# Side-chain changes in a minibinder for CGI121

The target was CGI121, a subunit of the EKC/KEOPS complex from Kluyveromyces.

Target sequence: MAGIVLKYKIPQFQEYTIHVQKYNNVTNSSELRSKLAELPFAYIDSKTVISVEQLSSAIYKAILETEYNRMRTRTIHSECILSLSPSSNIGDALNRFGIKEGTTDIIVIKIIEDSNEEPYDGNASVDGDLVPVSDDEFSTSADKEIIKTVCIPCDKL

Starting binder, 79 residues: GRVRPVKLRVRIDGEEREFEAKFRFDEREEGYLAFVFVYDENGDPEVYVFAKPKRDVKSFDELVRRVERELRRWLERRR

In silico complex, binder last:
Amino acid sequence: MAGIVLKYKIPQFQEYTIHVQKYNNVTNSSELRSKLAELPFAYIDSKTVISVEQLSSAIYKAILETEYNRMRTRTIHSECILSLSPSSNIGDALNRFGIKEGTTDIIVIKIIEDSNEEPYDGNASVDGDLVPVSDDEFSTSADKEIIKTVCIPCDKL
Amino acid sequence: GRVRPVKLRVRIDGEEREFEAKFRFDEREEGYLAFVFVYDENGDPEVYVFAKPKRDVKSFDELVRRVERELRRWLERRR
């Protein structure tokens, strides 16, 4: 199926493999949320993302903070979630941009650093429909009122 | 900040290629991000990310030309 994985390449930071997938009609967000500390990916509430550019900016920022030893969270994945937030409050960012008990549309960010470790397989434990990653698909899931409150630099509204 | 769509034109081995890009100013870093959209053999989107600090940019046209030059070099290295 074409378009189901969005990949990022940052010529300045070539060691990162960065894949993004989107799931709709997710039924197990409560389960995912209860074990986030064990899962090695970022799980984002798709209502908070309007575009590939918004997401790309957050991923770039997270990698930049990681490369310069300026991370404020414990993992590059939680740093992505923090980087979506206009606020520097970590707990607020995770609660607002991360998945919630009833989240049905989820964005999963998989960042693999240069390593010989066995890659994590599967669909990231998500019980839902894998869909294309595109501006149209993000716009379908996004809540415009939420976007106005959390993504002021986004001119798509 | 605003997102500006731009078509980049890059000449590689005598062939001119066109790429869709979007430029965004990042207020926190005081610089521009350029997102260049490419599709791999499976039709999956791939985004190349280039960053330029504002102090290094004399005009938007010059910024675009710099990104085109860096994109060309990046694509030549991947071959």
């Amino acid at each position: 199926m074409a378009g189901i994985v969005l990949k990022y390449k940052i010529p300045q930071f070539q060691e990162y493999t960065i894949h993004v997938q989107k799931y709709n009609n997710v039924t197990n967000s409560s389960e995912l949320r209860s074990k986030l500390a064990e899962l090695p990916f970022a799980y984002i509430d798709s209502k908070t993302v309007i575009s590939v550019e918004q997401l790309s900016s957050a991923i770039y920022k997270a990698i930049l903070e990681t490369e310069y030893n300026r991370m404020r969270t414990r993992t590059i994945h939680s740093e992505c979630i923090l980087s979506l937030s206009p606020s520097s409050n970590i707990g607020d960012a995770l609660n607002r941009f991360g998945i919630k008990e009833g989240t049905t549309d989820i964005i999963v960010i998989k960042i693999i650093e240069d390593s010989n470790e066995e890659p994590y397989d599967g669909n990231a434990s998500v019980d839902g429909d894998l869909v294309p990653v595109s501006d149209d698909e993000f716009s379908t899931s996004a809540d415009k009122e939420i976007i106005k409150t959390v993504c002021i630099p986004c001119d798509k509204l | 900040g605003r997102v500006r769509p731009v078509k980049l034109r890059v000449r590689i081995d005598g062939e001119e290629r066109e790429f869709e890009a979007k430029f965004r100013f990042d207020e926190r870093e005081e610089g521009y991000l350029a997102f260049v959209f490419v599709y791999d053999e499976n039709g999956d989107p791939e985004v190349y990310v280039f960053a330029k600090p504002k102090r290094d940019v004399k005009s938007f046209d010059e910024l675009v030309r710099r990104v085109e030059r860096e994109l060309r070099r990046w694509l030549e290295r991947r071959r």

The site combined an exposed target strand, L6 to K9, with the loops flanking it and a helical face running from V52 to E65. The binder's fourth strand paired with the target strand through backbone hydrogen bonds, while its second and third strands faced the helix.

All structures and outcomes here came from prediction, and no binding was measured. Each design was built on, and compared with, the best one so far, called the working design.

## Design 1: D44L

According to the model, D44L probably lowered affinity. Binder D44, on the fourth strand, had hydrogen-bonded to the backbone of target G3, I4 and V5. Leucine only rested against target A2 and G3, and binder P45 lost its contact with G3. A hydrocarbon side chain cannot accept hydrogen bonds, so it was probably a poor partner for this exposed backbone.

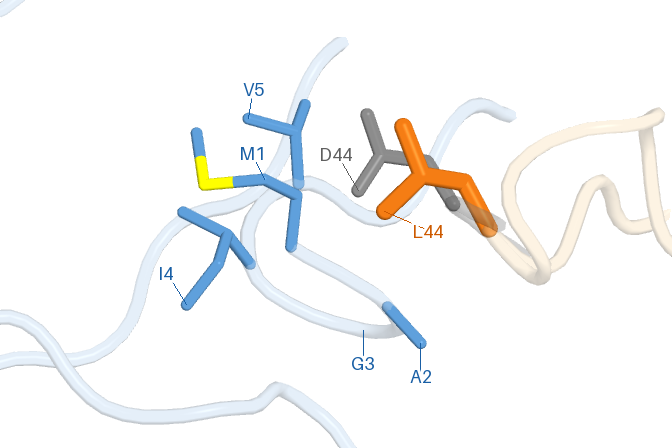
D44L beside target M1 to V5, with the old side chain in gray, the new one in orange and target residues in blue. The close-ups each come from a single predicted structure, whose polar contacts are dashed; some don't hold up in repeat predictions, and the text doesn't count them.

## Design 2: D44P/Y48F

D44P/Y48F produced much weaker predicted binding. The model could no longer place the binder reliably. Proline removed the carboxylate at binder position 44 and constrained the backbone, while phenylalanine removed the hydroxyl from Y48, which had lain against target K9. Either change could have contributed.

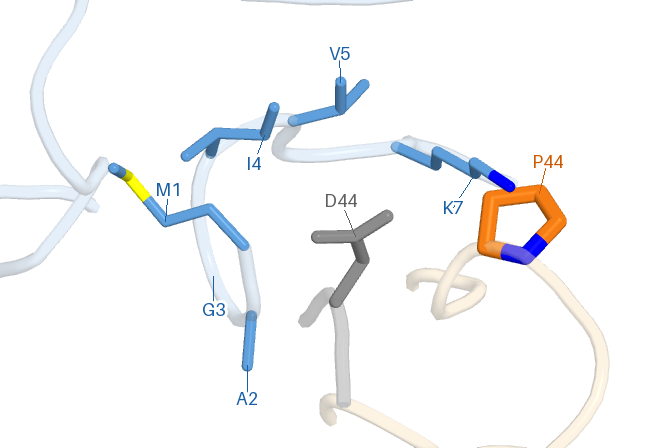
D44P laid onto the earlier pose, near target M1 to V5 and K7.

## Design 3: A51L

A51L registered a drop in computed affinity. Binder A51, on the fourth strand, touched target Y60, and leucine did the same without finding another partner. The contacts did not explain the loss, although the larger side chain may have fitted less comfortably against the ring.

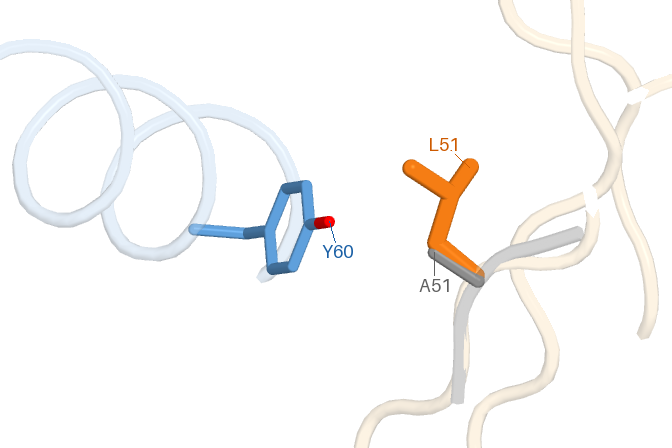
A51L beside target Y60.

## Design 4: P45N

P45N was expected to fall far behind the working design. Binder P45 had nestled against target G3, V5 and L6 and made a backbone hydrogen bond with K7. With asparagine, no dependable arrangement of the complex emerged. The proline ring probably supplied both a nonpolar surface and a backbone shape suited to strand pairing.

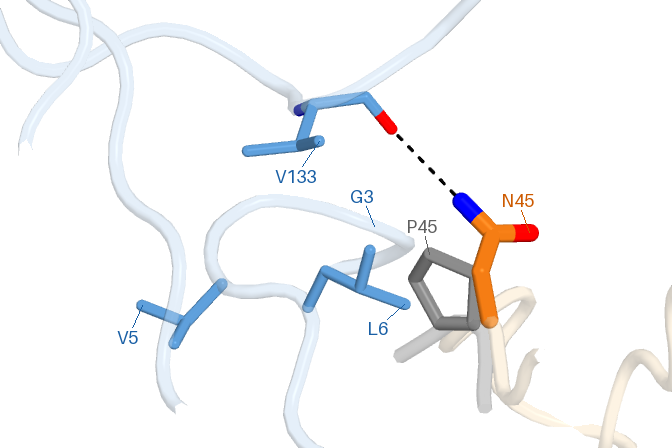
P45N with target G3, V5, L6 and V133.

## Design 5: F50Y

The model indicated that F50Y probably reduced affinity. Binder F50, on the fourth strand, lay against target P11, a common pairing of aromatic and proline rings. Tyrosine made no consistent target contact, and binder D44 lost its packing against target V5. The added hydroxyl apparently offered nothing useful here.

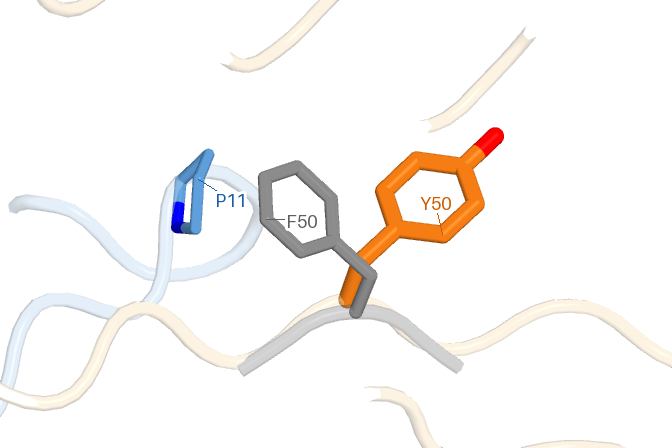
F50Y next to target P11.

## Design 6: R24E

The predicted result of R24E was far weaker binding. Binder R24, on the second strand, had hydrogen-bonded to target S57, and the glutamate variant could not be docked with confidence. One plausible cause was the introduction of negative charge close to target E53.

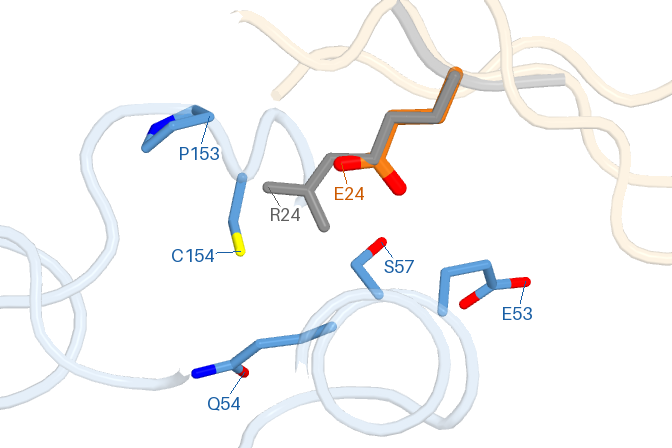
R24E laid onto the earlier pose, near target E53, Q54 and S57.

## Design 7: K22Q/L33D

Computed affinity went down with K22Q/L33D. Binder K22, on the second strand, had formed salt bridges with target E53 and D135, whereas neutral glutamine merely touched E53. On the third strand, L33 had covered target S57 and Y60, whereas aspartate paired with target K61. The binder also sat differently. One new salt bridge apparently did not repay the lost charge pairs and packing, though the two changes could not be judged separately.

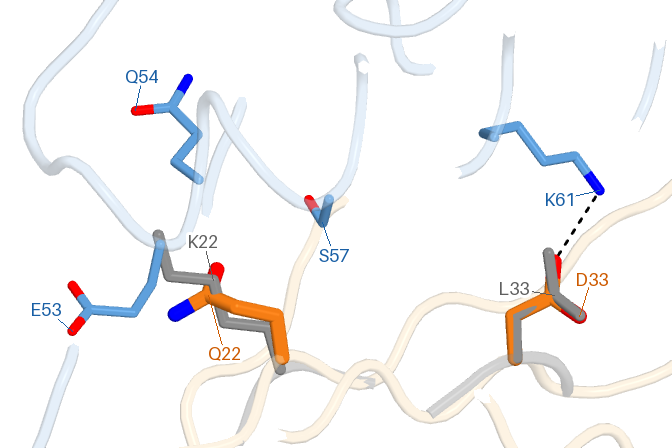
K22Q/L33D with the old binder laid onto the new pose, near target E53, Q54, S57 and K61.

## Design 8: F37Y

F37Y was expected to come out ahead of the working design. Binder F37, on the third strand, rested on target V52. Tyrosine preserved that contact and added a hydrogen bond to target E53. A hydroxyl is costly to bury without a partner, but here a carboxylate lay within reach, which probably explained the gain. This became the working design.

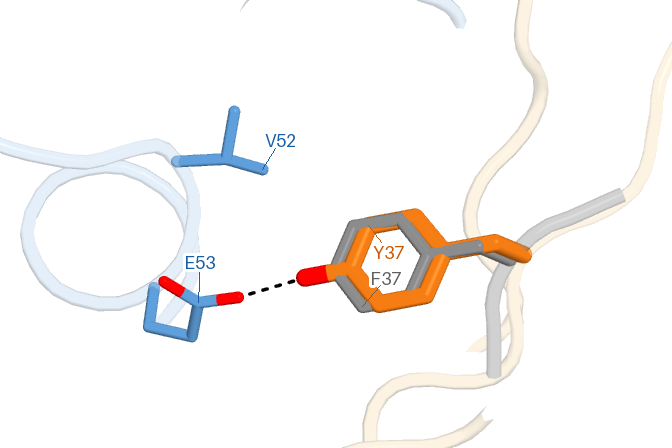
F37Y with target V52 and E53.

## Design 9: F50Y

In the model, F50Y probably lowered affinity on the Y37 background as well. This time the tyrosine stayed against target P11, so a lost contact could not account for the result. Unlike binder Y37, however, it gained no hydrogen bond to the target to offset its added polarity.

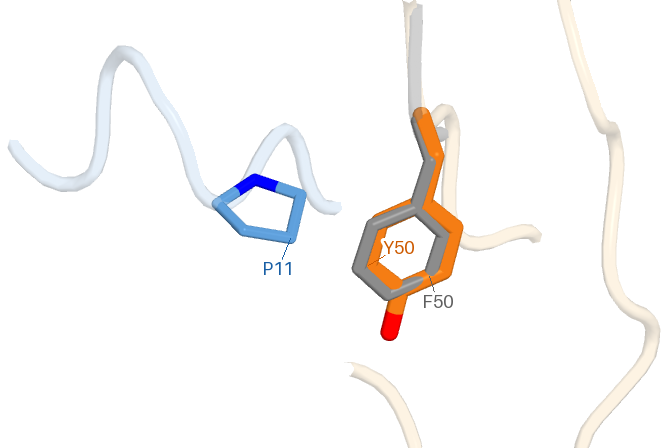
F50Y beside target P11.

## Design 10: E29D/F35M

E29D/F35M gave weaker predicted binding. Binder E29 reached from a loop to lie along target K61 and L64, forming a salt bridge with K61. Aspartate, one methylene shorter, kept no stable contact. On the third strand, methionine retained the contacts of binder F35 with target E53 and S56. Farther away, binder D44 lost its hydrogen bond to target I4. Shortened reach was a plausible cause, but the missing aromatic ring may also have mattered.

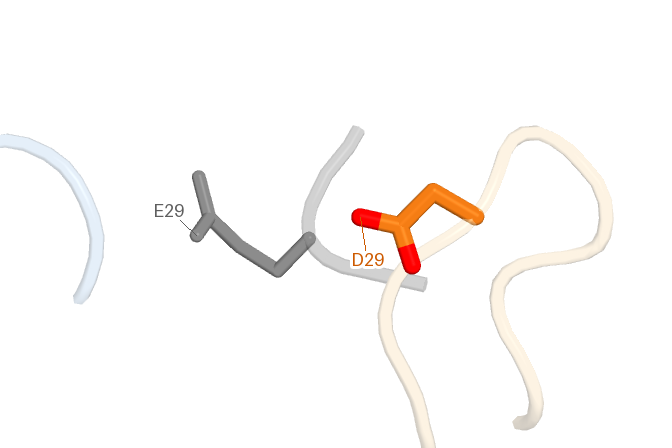
E29D with the old binder laid onto the new pose, and no target residue close enough to be drawn.

## Design 11: F35P

Computed affinity fell sharply with F35P. Binder F35 had lain across target E53 and S56, and with proline the model found no convincing complex. Proline lacks both a broad aromatic face and a backbone NH, so it probably disturbed the binder's third strand as well as the contact surface.

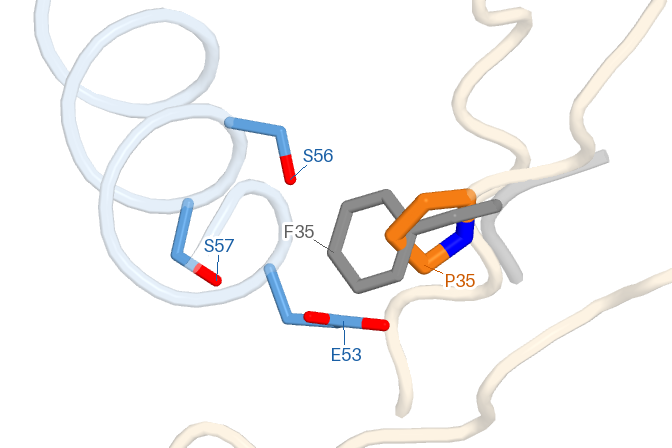
F35P with target E53, S56 and S57.

## Design 12: D44Y

D44Y was predicted to trail the working design by a wide margin. Tyrosine touched only target A2, giving up the aspartate's hydrogen bonds to the backbone of G3 and I4 and its contact with V5. Target K9 also lost contact with binder E46 and gained it with W74. As with leucine, extra bulk seemed a poor substitute for a compact carboxylate.

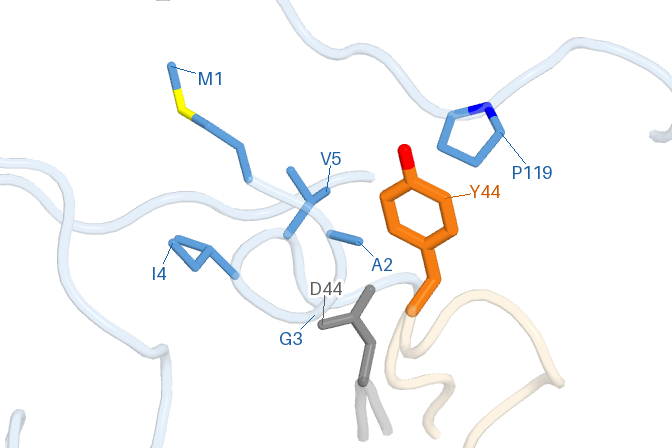
D44Y with target M1 to V5 and P119.

## Design 13: G1N/Y37F

By the model's estimate, G1N/Y37F probably decreased affinity. Binder position 1 was peripheral, with glycine grazing target P153 and D155 and asparagine grazing only P153. Restoring F37 kept the contact with target V52 but removed the hydrogen bond to E53. Contacts from binder D44 to target I4 and from binder E46 to target K9 also disappeared. The outcome agreed with the earlier benefit of Y37, though an effect of G1N could not be excluded.

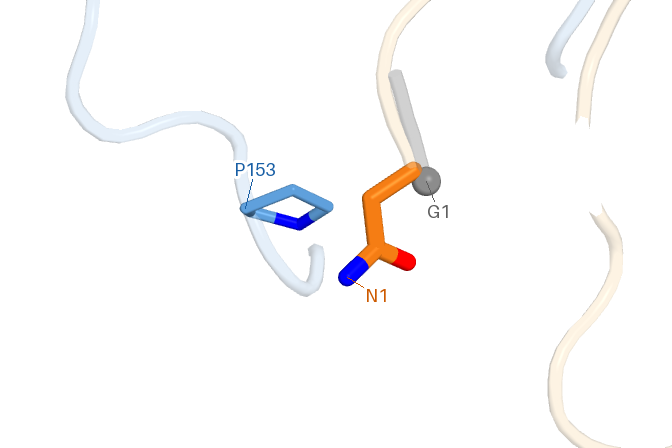
G1N near target P153.

## Design 14: R24I/F35R

What R24I/F35R produced was much weaker predicted binding. Binder R24 had hydrogen-bonded to target S57 and the backbone of E53, while F35 had covered E53 and S56. The variant had no reliable placement. Putting a charged, flexible arginine in place of the ring may have spoiled the packing against the helix, but the branched isoleucine could also have been responsible.

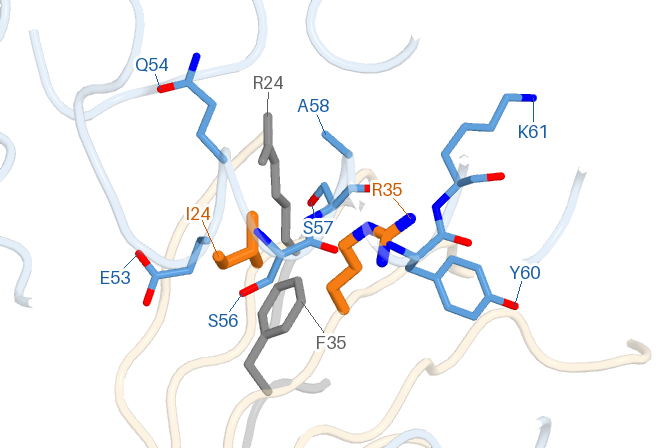
R24I/F35R laid onto the earlier pose, near target E53, S56, S57, Y60 and K61.

## Design 15: V3T/D44G

V3T/D44G showed a large fall in computed affinity. In the binder's N-terminal loop, threonine kept the contact of V3 with target E53 and added a hydrogen bond to it. Glycine at position 44 lost the hydrogen bonds to target G3 and I4 and only brushed G3 and V5, while binder E46 lost contact with target K9. The other results at position 44 made glycine the likelier cause, although neither change was tried alone.

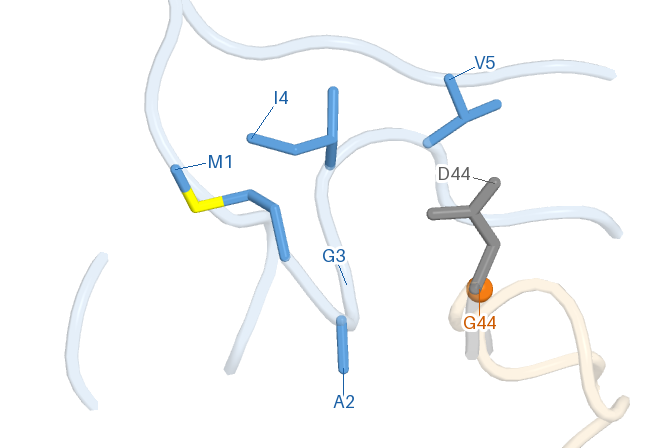
D44G beside target M1 to V5.

## Design 16: V49I

V49I was expected to outperform the working design. Binder V49, on the fourth strand, made a backbone hydrogen bond with target K9 and touched I10 and Y60. Isoleucine kept all of these and also reached target Y8 and S56. Its extra carbon probably filled the space between the target's strand and helix, while its beta branching still suited a strand. Binder D44 also gained a salt bridge with target K7 and lost its hydrogen bond to I4. V49I joined F37Y in the working design.

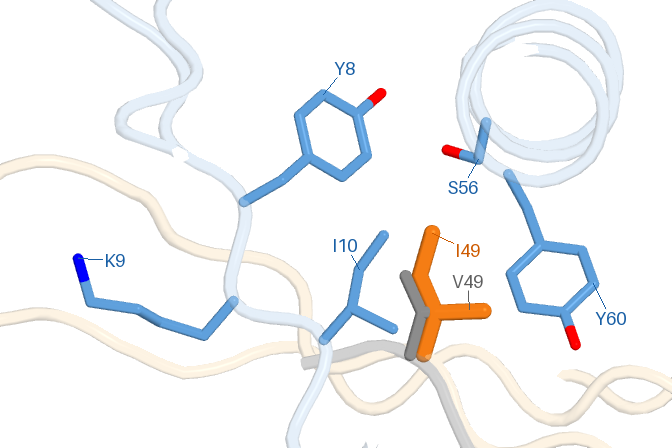
V49I among target Y8, K9, I10, S56 and Y60.

## Design 17: R2H/R24M

According to the model, R2H/R24M probably raised affinity. Binder R2 had rested against target D155, whereas histidine only skimmed K156 and L157. Methionine at position 24 gave up the hydrogen bond to target S57 and made only slight contact with it. The contacts did not explain the gain, and neither change could be credited alone. The result did suggest that this hydrogen bond was dispensable, making charge a likelier explanation for the R24E outcome. Both changes were kept.

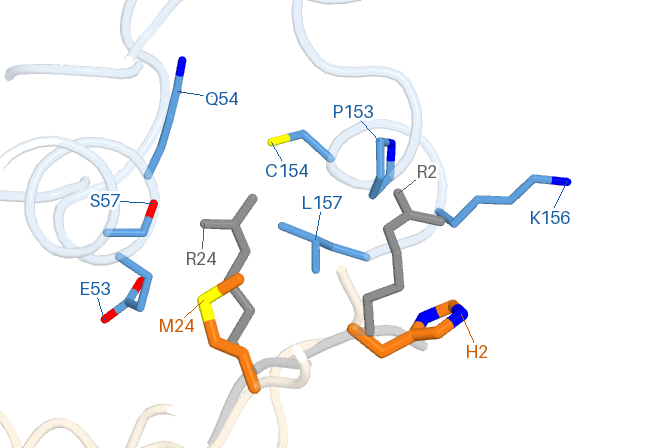
R2H/R24M with target E53, Q54, S57, P153, K156 and L157.

## The final design

The best design overall carried R2H/R24M/F37Y/V49I. Its predicted binding was far better than that of the starting binder, and its interface was modelled with confidence.

Final sequence: GHVRPVKLRVRIDGEEREFEAKFMFDEREEGYLAFVYVYDENGDPEVYIFAKPKRDVKSFDELVRRVERELRRWLERRR

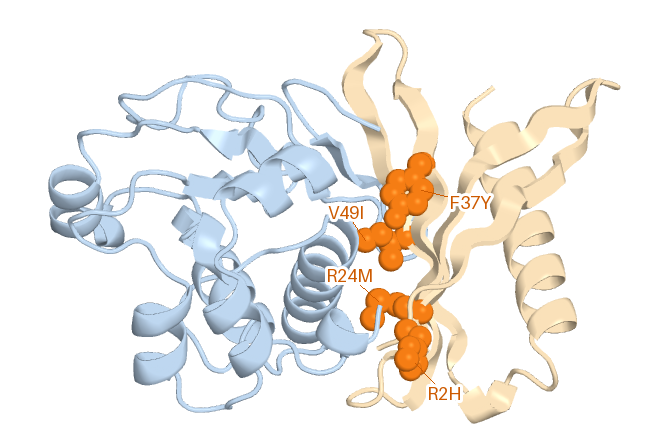
The final complex, with the target in pale blue, the binder in pale orange and the side chains that differ from the start as orange spheres.

## What the target wanted from a binder

The predictions favored a binder strand paired with target K7 and K9 through the backbone of P45, V47 and I49. Along it, they preferred proline at 45, isoleucine at 49 between target Y8, I10 and Y60, phenylalanine at 50 against target P11, and a small alanine at 51. Every design that replaced binder D44 fared worse. This aspartate first bonded to the target's N-terminal backbone and finally paired with target K7, while binder D40 and E46 supplied further salt bridges to K7 and K9.

Against the target helix, the predictions favored tyrosine at binder position 37, hydrogen-bonded to target E53. The best design also kept nonpolar L33 and F35 over the helix, K22 paired with target E53 and D135, and E29 reaching target K61, although support for these came mostly from paired changes. Binder position 24 accepted neutral methionine, at least alongside H2.

The changes to avoid, on these predictions, were negative charge at binder position 24, proline at 35, asparagine at 45, a hydroxyl at 50, and added bulk at 44 or 51.